# Side-chain swaps in a nanobody against transmembrane protein 256 homolog

The target, transmembrane protein 256 homolog from Magnoliopsida: MGNCVRSNLRDLGGRRSMDPRIWHKVAAVSGMAALGLGTYGAHVFKPENPSYKQVWQTASLYHLVHTAALVSAPSTKYPNIFGGLLTAGIVAFSGTCYMVALREDRKFSTLAPFGGFAFIAAWTTLLF

The starting nanobody, numbered sequentially along its chain: QVQLVESGGGLVQAGGSLRLSCAASGLTLSGYYTGWFRQAPGKEREFVAAIDTNGDIDYADSVKGRFTISRDNSKNTQYLQMNSLKPEDTAVYYCAALRPNPFYPTGEFDYWGQGTQVTVSS

Every structure and binding outcome here comes from computation, not from experiment.

## 1. D58H

The D58H swap in the binder's CDR2 makes predicted binding much stronger than that of the starting design. The start has no reliable placement on the target, whereas the mutant docks with H58 against target P50. A histidine ring can lie against a proline ring, and probably suits this nonpolar neighbor better than a charged aspartate does. This mutant becomes the parent, the design on which further swaps are made.

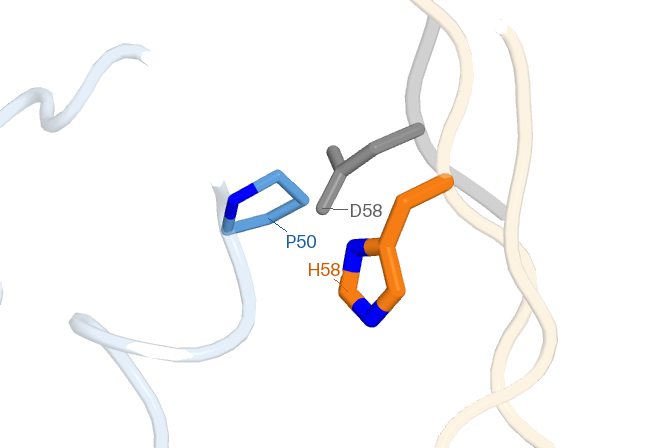
D58H near target P50, with the old side chain in gray, the new one in orange and target residues in blue. These views use one predicted model apiece and draw its polar contacts as dashes; the text goes by what most predictions agree on, which may be fewer bonds.

## 2. F109L

Predicted binding is much weaker with F109L, in CDR3. The parent's F109 rests against target S51, but the leucine mutant cannot be placed with confidence. Leucine keeps the hydrophobic character without the broad, flat ring, so shape may matter here. The parent is kept.

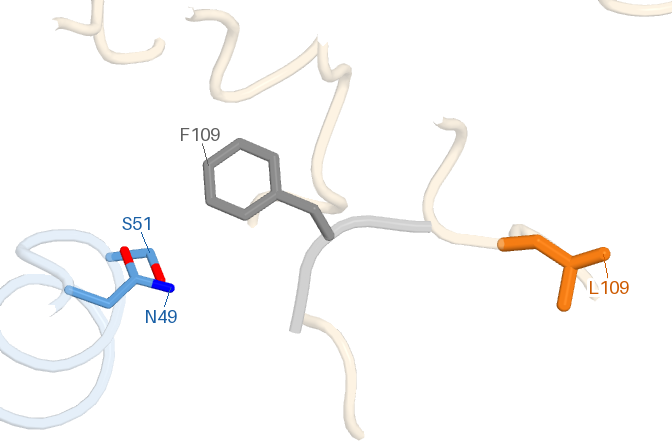
F109L laid onto the parent's pose, beside target N49 and S51.

## 3. G107Y

G107Y, also in CDR3, gives much weaker predicted binding. In the parent, the backbone of G107 hydrogen-bonds to target S51; with tyrosine, no dependable complex emerges. Glycine allows close approaches and backbone angles that other residues disfavor, and the loop may rely on either.

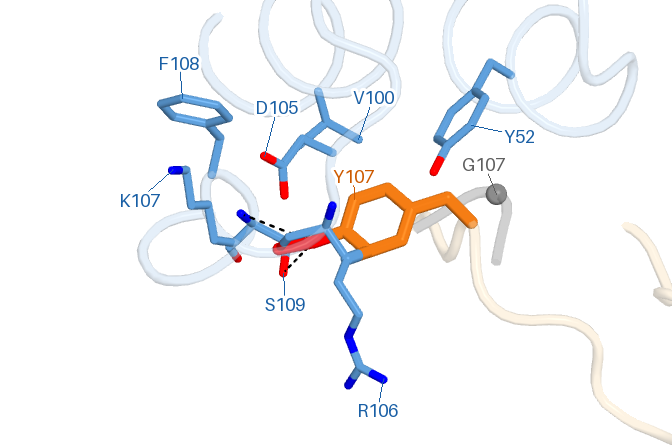
G107Y among target Y52, V100 and D105 through S109.

## 4. G107L

With G107L, predicted binding is again much weaker than the parent's. The model offers no convincing pose to replace the one in which the glycine backbone bonds to target S51. Leucine is smaller than tyrosine and not aromatic, so the difficulty is not peculiar to a ring.

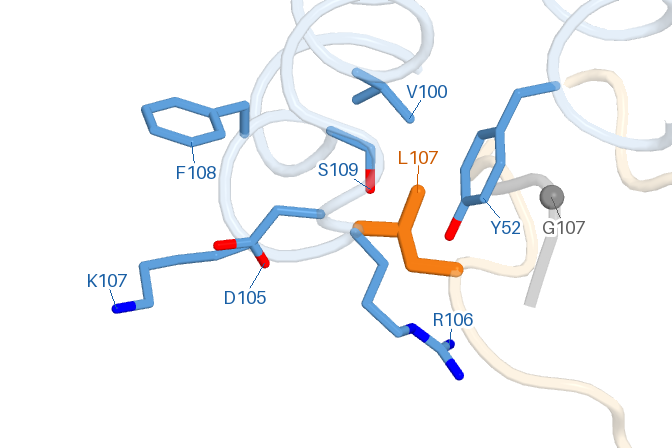
G107L laid onto the parent's pose, among target Y52, V100 and D105 through S109.

## 5. F109R

Swapping in arginine, F109R, leaves predicted binding far weaker. The CDR3 ring that lay against target S51 gives way to a long, flexible, positive side chain, and the docking becomes uncertain. Since neutral leucine also fares badly, the missing ring is a simpler explanation than the added charge.

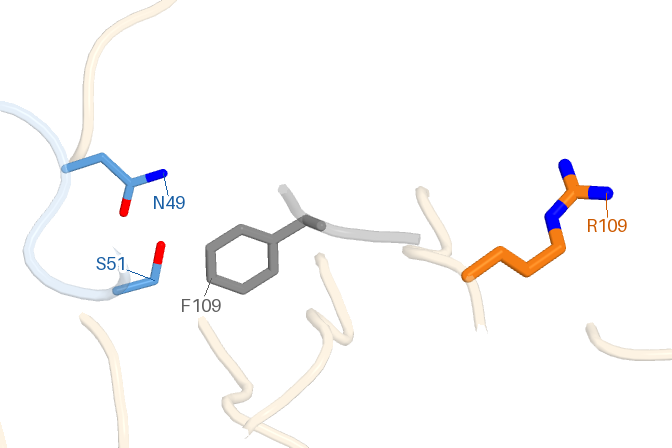
F109R superimposed on the parent's pose, near target N49 and S51.

## 6. G107S

G107S makes predicted binding much weaker. Serine is small and polar, yet the arrangement with a backbone bond to target S51 gives way to an unsettled one. That so modest a side chain has this effect suggests that the CDR3 loop depends on glycine's backbone freedom.

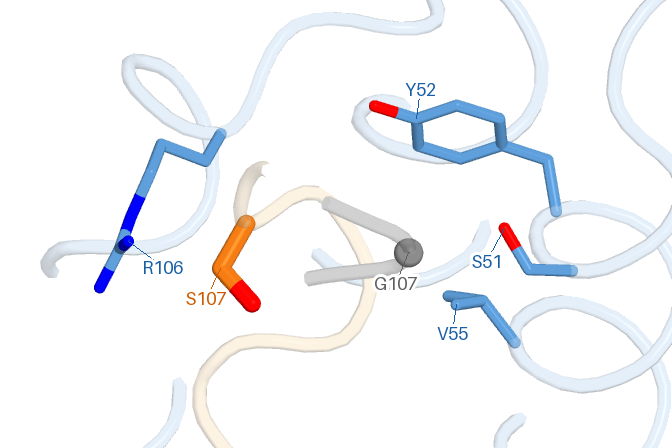
G107S laid onto the parent's pose, with target S51, Y52, V55 and R106.

## 7. D52A

For D52A, in CDR2, predicted binding is weaker. Both the aspartate and the alanine only graze target Q54, so the local contact does not explain the result. Farther away, binder F103 loses its contact with target P113. The aspartate may help hold the binder's loops in shape, an indirect role that a methyl group would not fill.

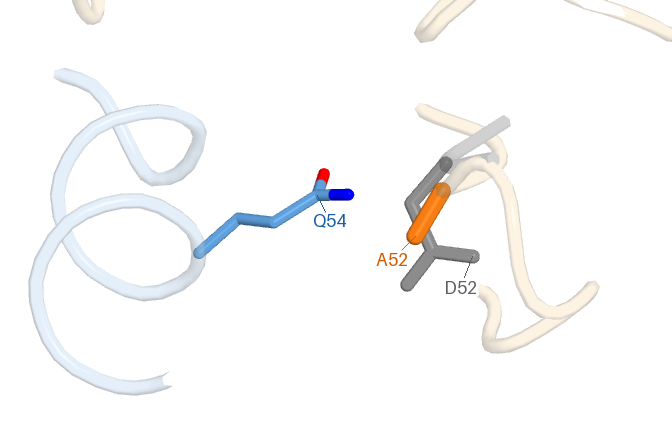
D52A beside target Q54.

## 8. P102R

The CDR3 swap P102R yields weaker predicted binding. The proline brushes target Y62 and F93, while the arginine finds no lasting partner.

Neighboring binder residues shift too. Y104 picks up target F93 and A112, P105 trades target F93 for T58, and T106 leaves target R106. Proline restricts the backbone, so its removal plausibly lets the loop settle into a less favorable fit despite the new contacts.

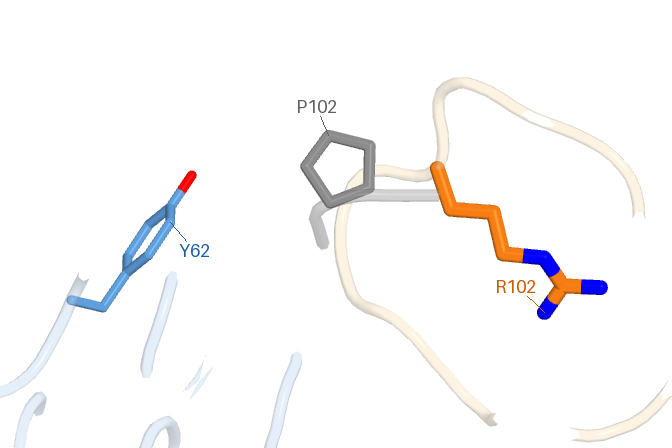
P102R near target Y62.

## 9. G107H

Predicted binding comes out weaker for G107H. This mutant does dock, but the backbone hydrogen bond at binder position 107 moves from target S51 to target R106.

Binder Y33 now leans on target P50 instead of bonding to its backbone, while binder F47 gains target N49 and binder Y104 gains target T110. Binder P105 and T106 lose target V55 and R106, respectively. Histidine seems to be accommodated through a rearranged interface, which shows that bulk alone does not decide the outcome here. The parent keeps its glycine.

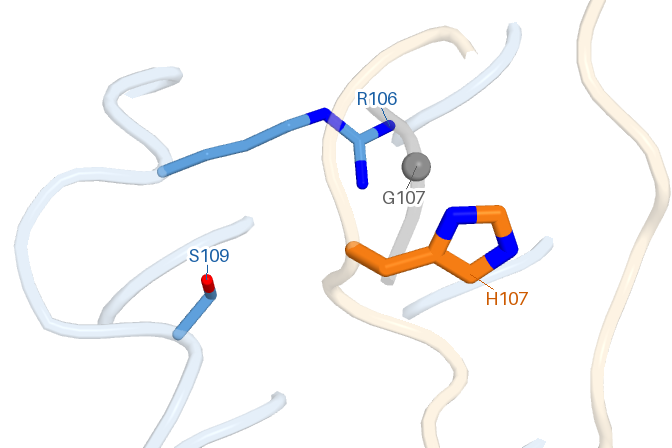
G107H near target R106 and S109, with the parent laid onto the mutant's pose.

## 10. H58L

H58L, in CDR2, results in much weaker predicted binding. The histidine that met target P50 is gone, and so is any trustworthy pose. Leucine might seem a natural partner for proline, but neither it nor the original aspartate supports a clear complex. Histidine's flat ring, perhaps helped by its polar nitrogens, appears to offer more than hydrophobicity.

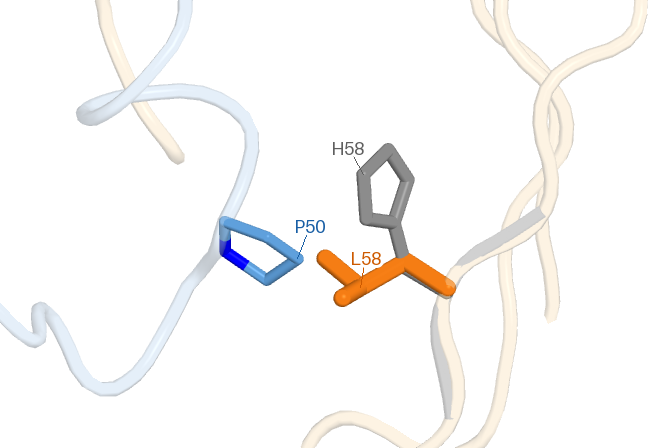
H58L superimposed on the parent's pose, next to target P50.

## 11. Y104G

The Y104G mutant has far weaker predicted binding. In the parent, this CDR3 tyrosine lies against target S109 and P113, about a helical turn apart. With glycine, the model cannot settle on a placement. The swap removes the whole side chain and loosens the backbone, and either could contribute.

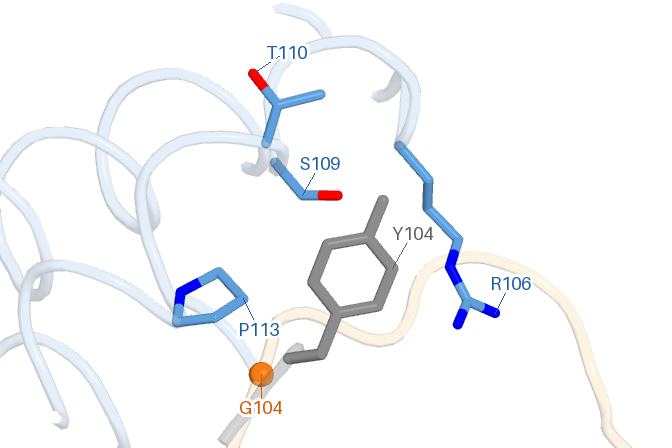
Y104G beside target R106, S109, T110 and P113.

## 12. F109Y

Adding a hydroxyl through F109Y makes predicted binding weaker. Phenylalanine sits against target S51, whereas tyrosine only skims target N49 and S51. Binder F103, in the same CDR3 loop, also loses target P113 and F117. Keeping a ring may be why this mutant still docks, while the hydroxyl may nudge the loop out of its preferred position.

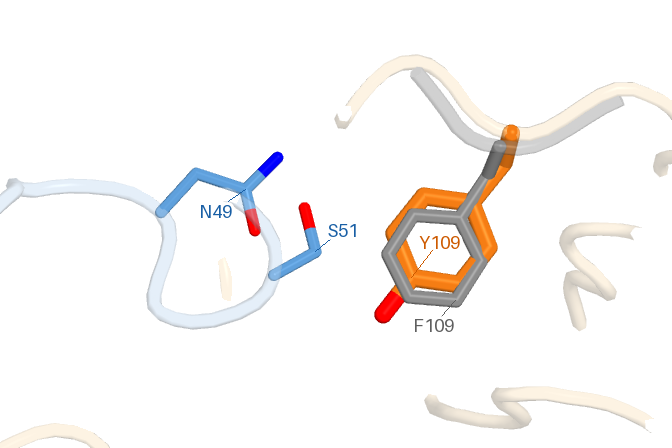
F109Y next to target N49 and S51.

## 13. F109A

Trimming the ring to a methyl group, F109A, gives much weaker predicted binding. The mutant has no well-defined pose in which to replace the contact with target S51. Leucine, arginine and alanine differ widely, yet all fare worse than tyrosine. This points to a need for an aromatic ring, possibly to support CDR3 itself.

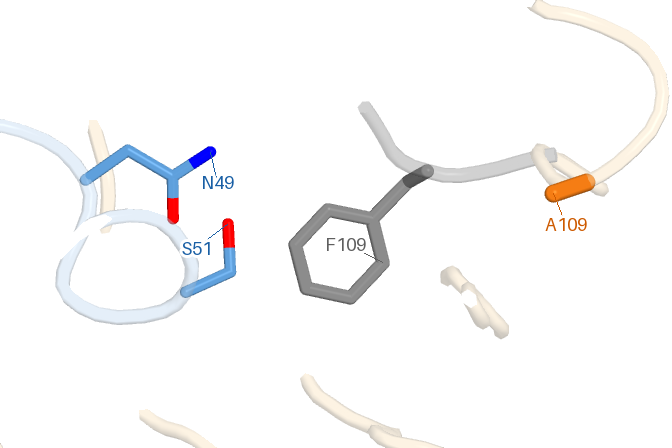
F109A laid onto the parent's pose, near target N49 and S51.

## 14. E108D

Predicted binding is weaker after E108D, which shortens an acidic CDR3 side chain by one carbon. Like glutamate, aspartate lies against target R106 and forms a salt bridge with it. It adds hydrogen bonds to target Y52, including one through the backbone, but also comes close to the negative charge of target D105.

Elsewhere, binder G107 gains backbone bonds to target N49 and Y52, and binder P105 trades target F93 for A112. Binder Y33 loses its bond to the target P50 backbone, and binder F103 loses target F117. Charge repulsion and lost nonpolar contact probably outweigh the extra hydrogen bonds.

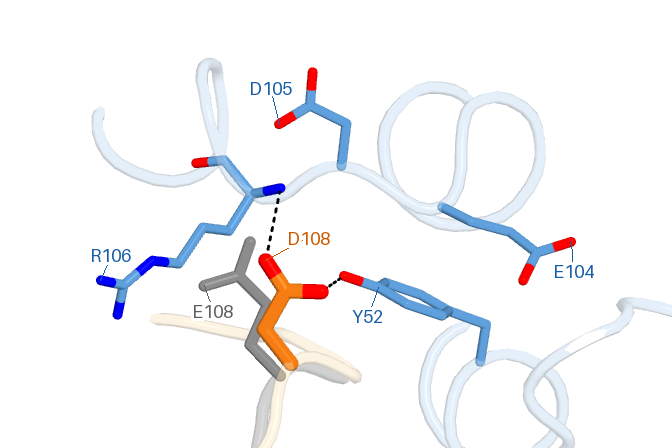
E108D among target Y52, E104, D105 and R106.

## 15. D52T

D52T leads to much weaker predicted binding. The parent's CDR2 aspartate makes only a glancing contact with target Q54, yet the threonine mutant has no credible docking. That contact cannot account for so large an effect. Alanine and threonine both remove the carboxylate, which fits a structural role for it, and threonine's branched shape may add strain.

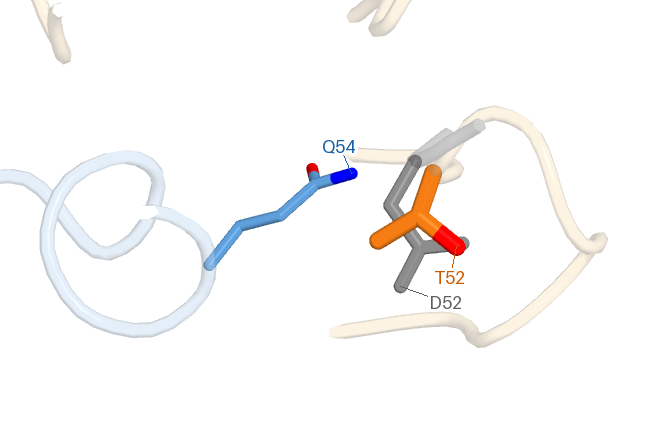
D52T beside target Q54.

## 16. Y33F

With Y33F, in CDR1, predicted binding is stronger. The tyrosine hydrogen-bonds to the backbone of target P50 and S51 and lies against target S51 and Q54. Phenylalanine gives up those bonds but nestles against all three residues, while binder F109 loses its contact with target S51.

A buried hydroxyl has to repay the cost of leaving water. Here it may not do so, and the plain ring may fit the start of this target helix more closely. The mutant becomes the new parent.

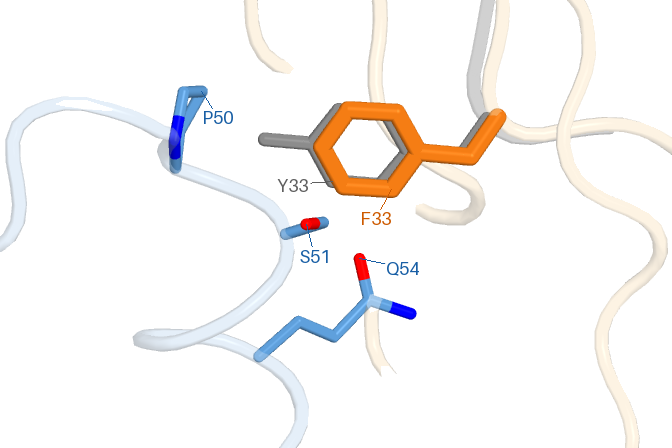
Y33F against target P50, S51 and Q54.

## 17. Y104Q

Y104Q makes predicted binding stronger than that of the parent carrying H58 and F33. In CDR3, glutamine preserves the tyrosine's contacts with target S109 and P113 and adds a hydrogen bond to that serine. Binder framework residue F47 also gains contact with target E48.

Read alongside Y104G, this suggests that the position needs a side chain that reaches the helix, though not necessarily an aromatic one. Glutamine offers that reach with an amide suited to the serine's hydroxyl. The swap is carried forward.

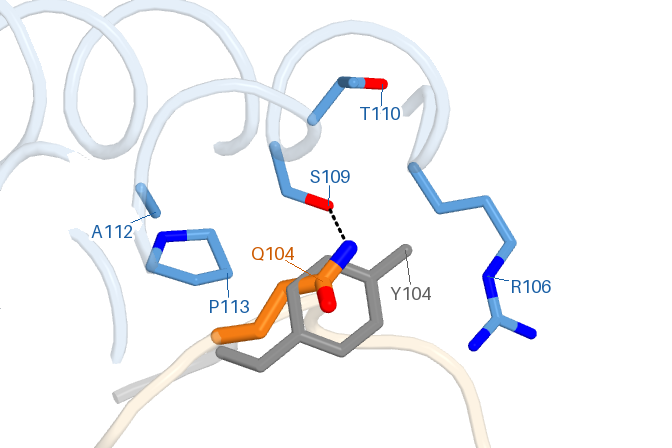
Y104Q beside target R106, S109, T110, A112 and P113.

## 18. I57L

Predicted binding is essentially unchanged by I57L, in CDR2. Neither isoleucine nor leucine keeps up a contact with the target. Exchanging similar hydrophobic side chains away from the contact surface would be expected to matter little, and the parent retains I57.

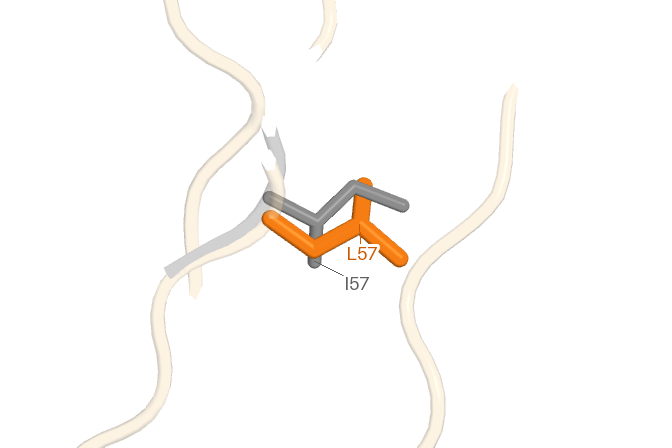
I57L, with no target residue close enough to be drawn.

## The resulting design

The best design overall combines D58H, Y33F and Y104Q: QVQLVESGGGLVQAGGSLRLSCAASGLTLSGYFTGWFRQAPGKEREFVAAIDTNGDIHYADSVKGRFTISRDNSKNTQYLQMNSLKPEDTAVYYCAALRPNPFQPTGEFDYWGQGTQVTVSS

Its predicted binding is much stronger than the start's, although the modelled interface is only moderately certain.

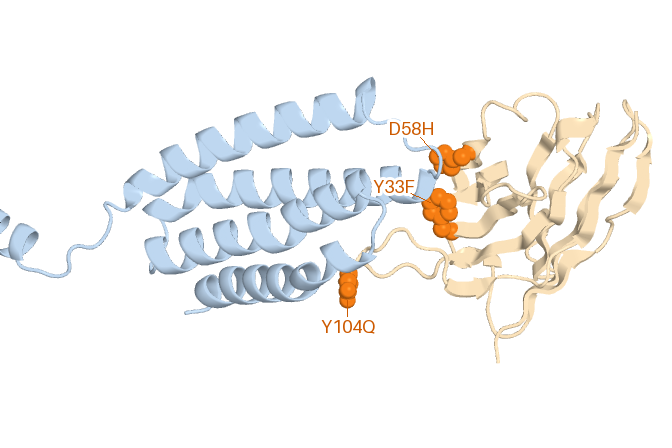
The whole final complex, with the target in pale blue, the binder in pale orange and the side chains that differ from the start as orange spheres.

## What this target wants from a binder

Around target P50, S51 and Q54, the predictions favor rings: histidine at binder position 58 and phenylalanine at 33. Binder T53 adds a hydrogen bond to target Q54, while framework F37 meets target N49 and framework F47 meets target E48 and P50. These three binder residues were not varied. Nor was binder E46, whose closeness to target E48 is a possible source of repulsion.

CDR3 carries the rest of the modelled interface. Binder F103 covers target P113, G116, F117 and I120, and binder P105 fits against target V55, F93 and C97. Both are nonpolar matches inferred from the structure alone. The swaps favor glutamine at binder 104 to bond with target S109, glycine at 107 for its backbone bond to target S51, and glutamate at 108. That glutamate forms a salt bridge with target R106, which binder T106 also touches.

The predictions argue against adding a side chain at binder 107, removing the one at 104, shortening the acid at 108 or putting leucine at 58. They also favor keeping binder D52, P102 and F109, despite their small or absent direct contacts, perhaps because they shape the loops. Extra hydrogen bonds appear worthwhile only when the surrounding fit is preserved.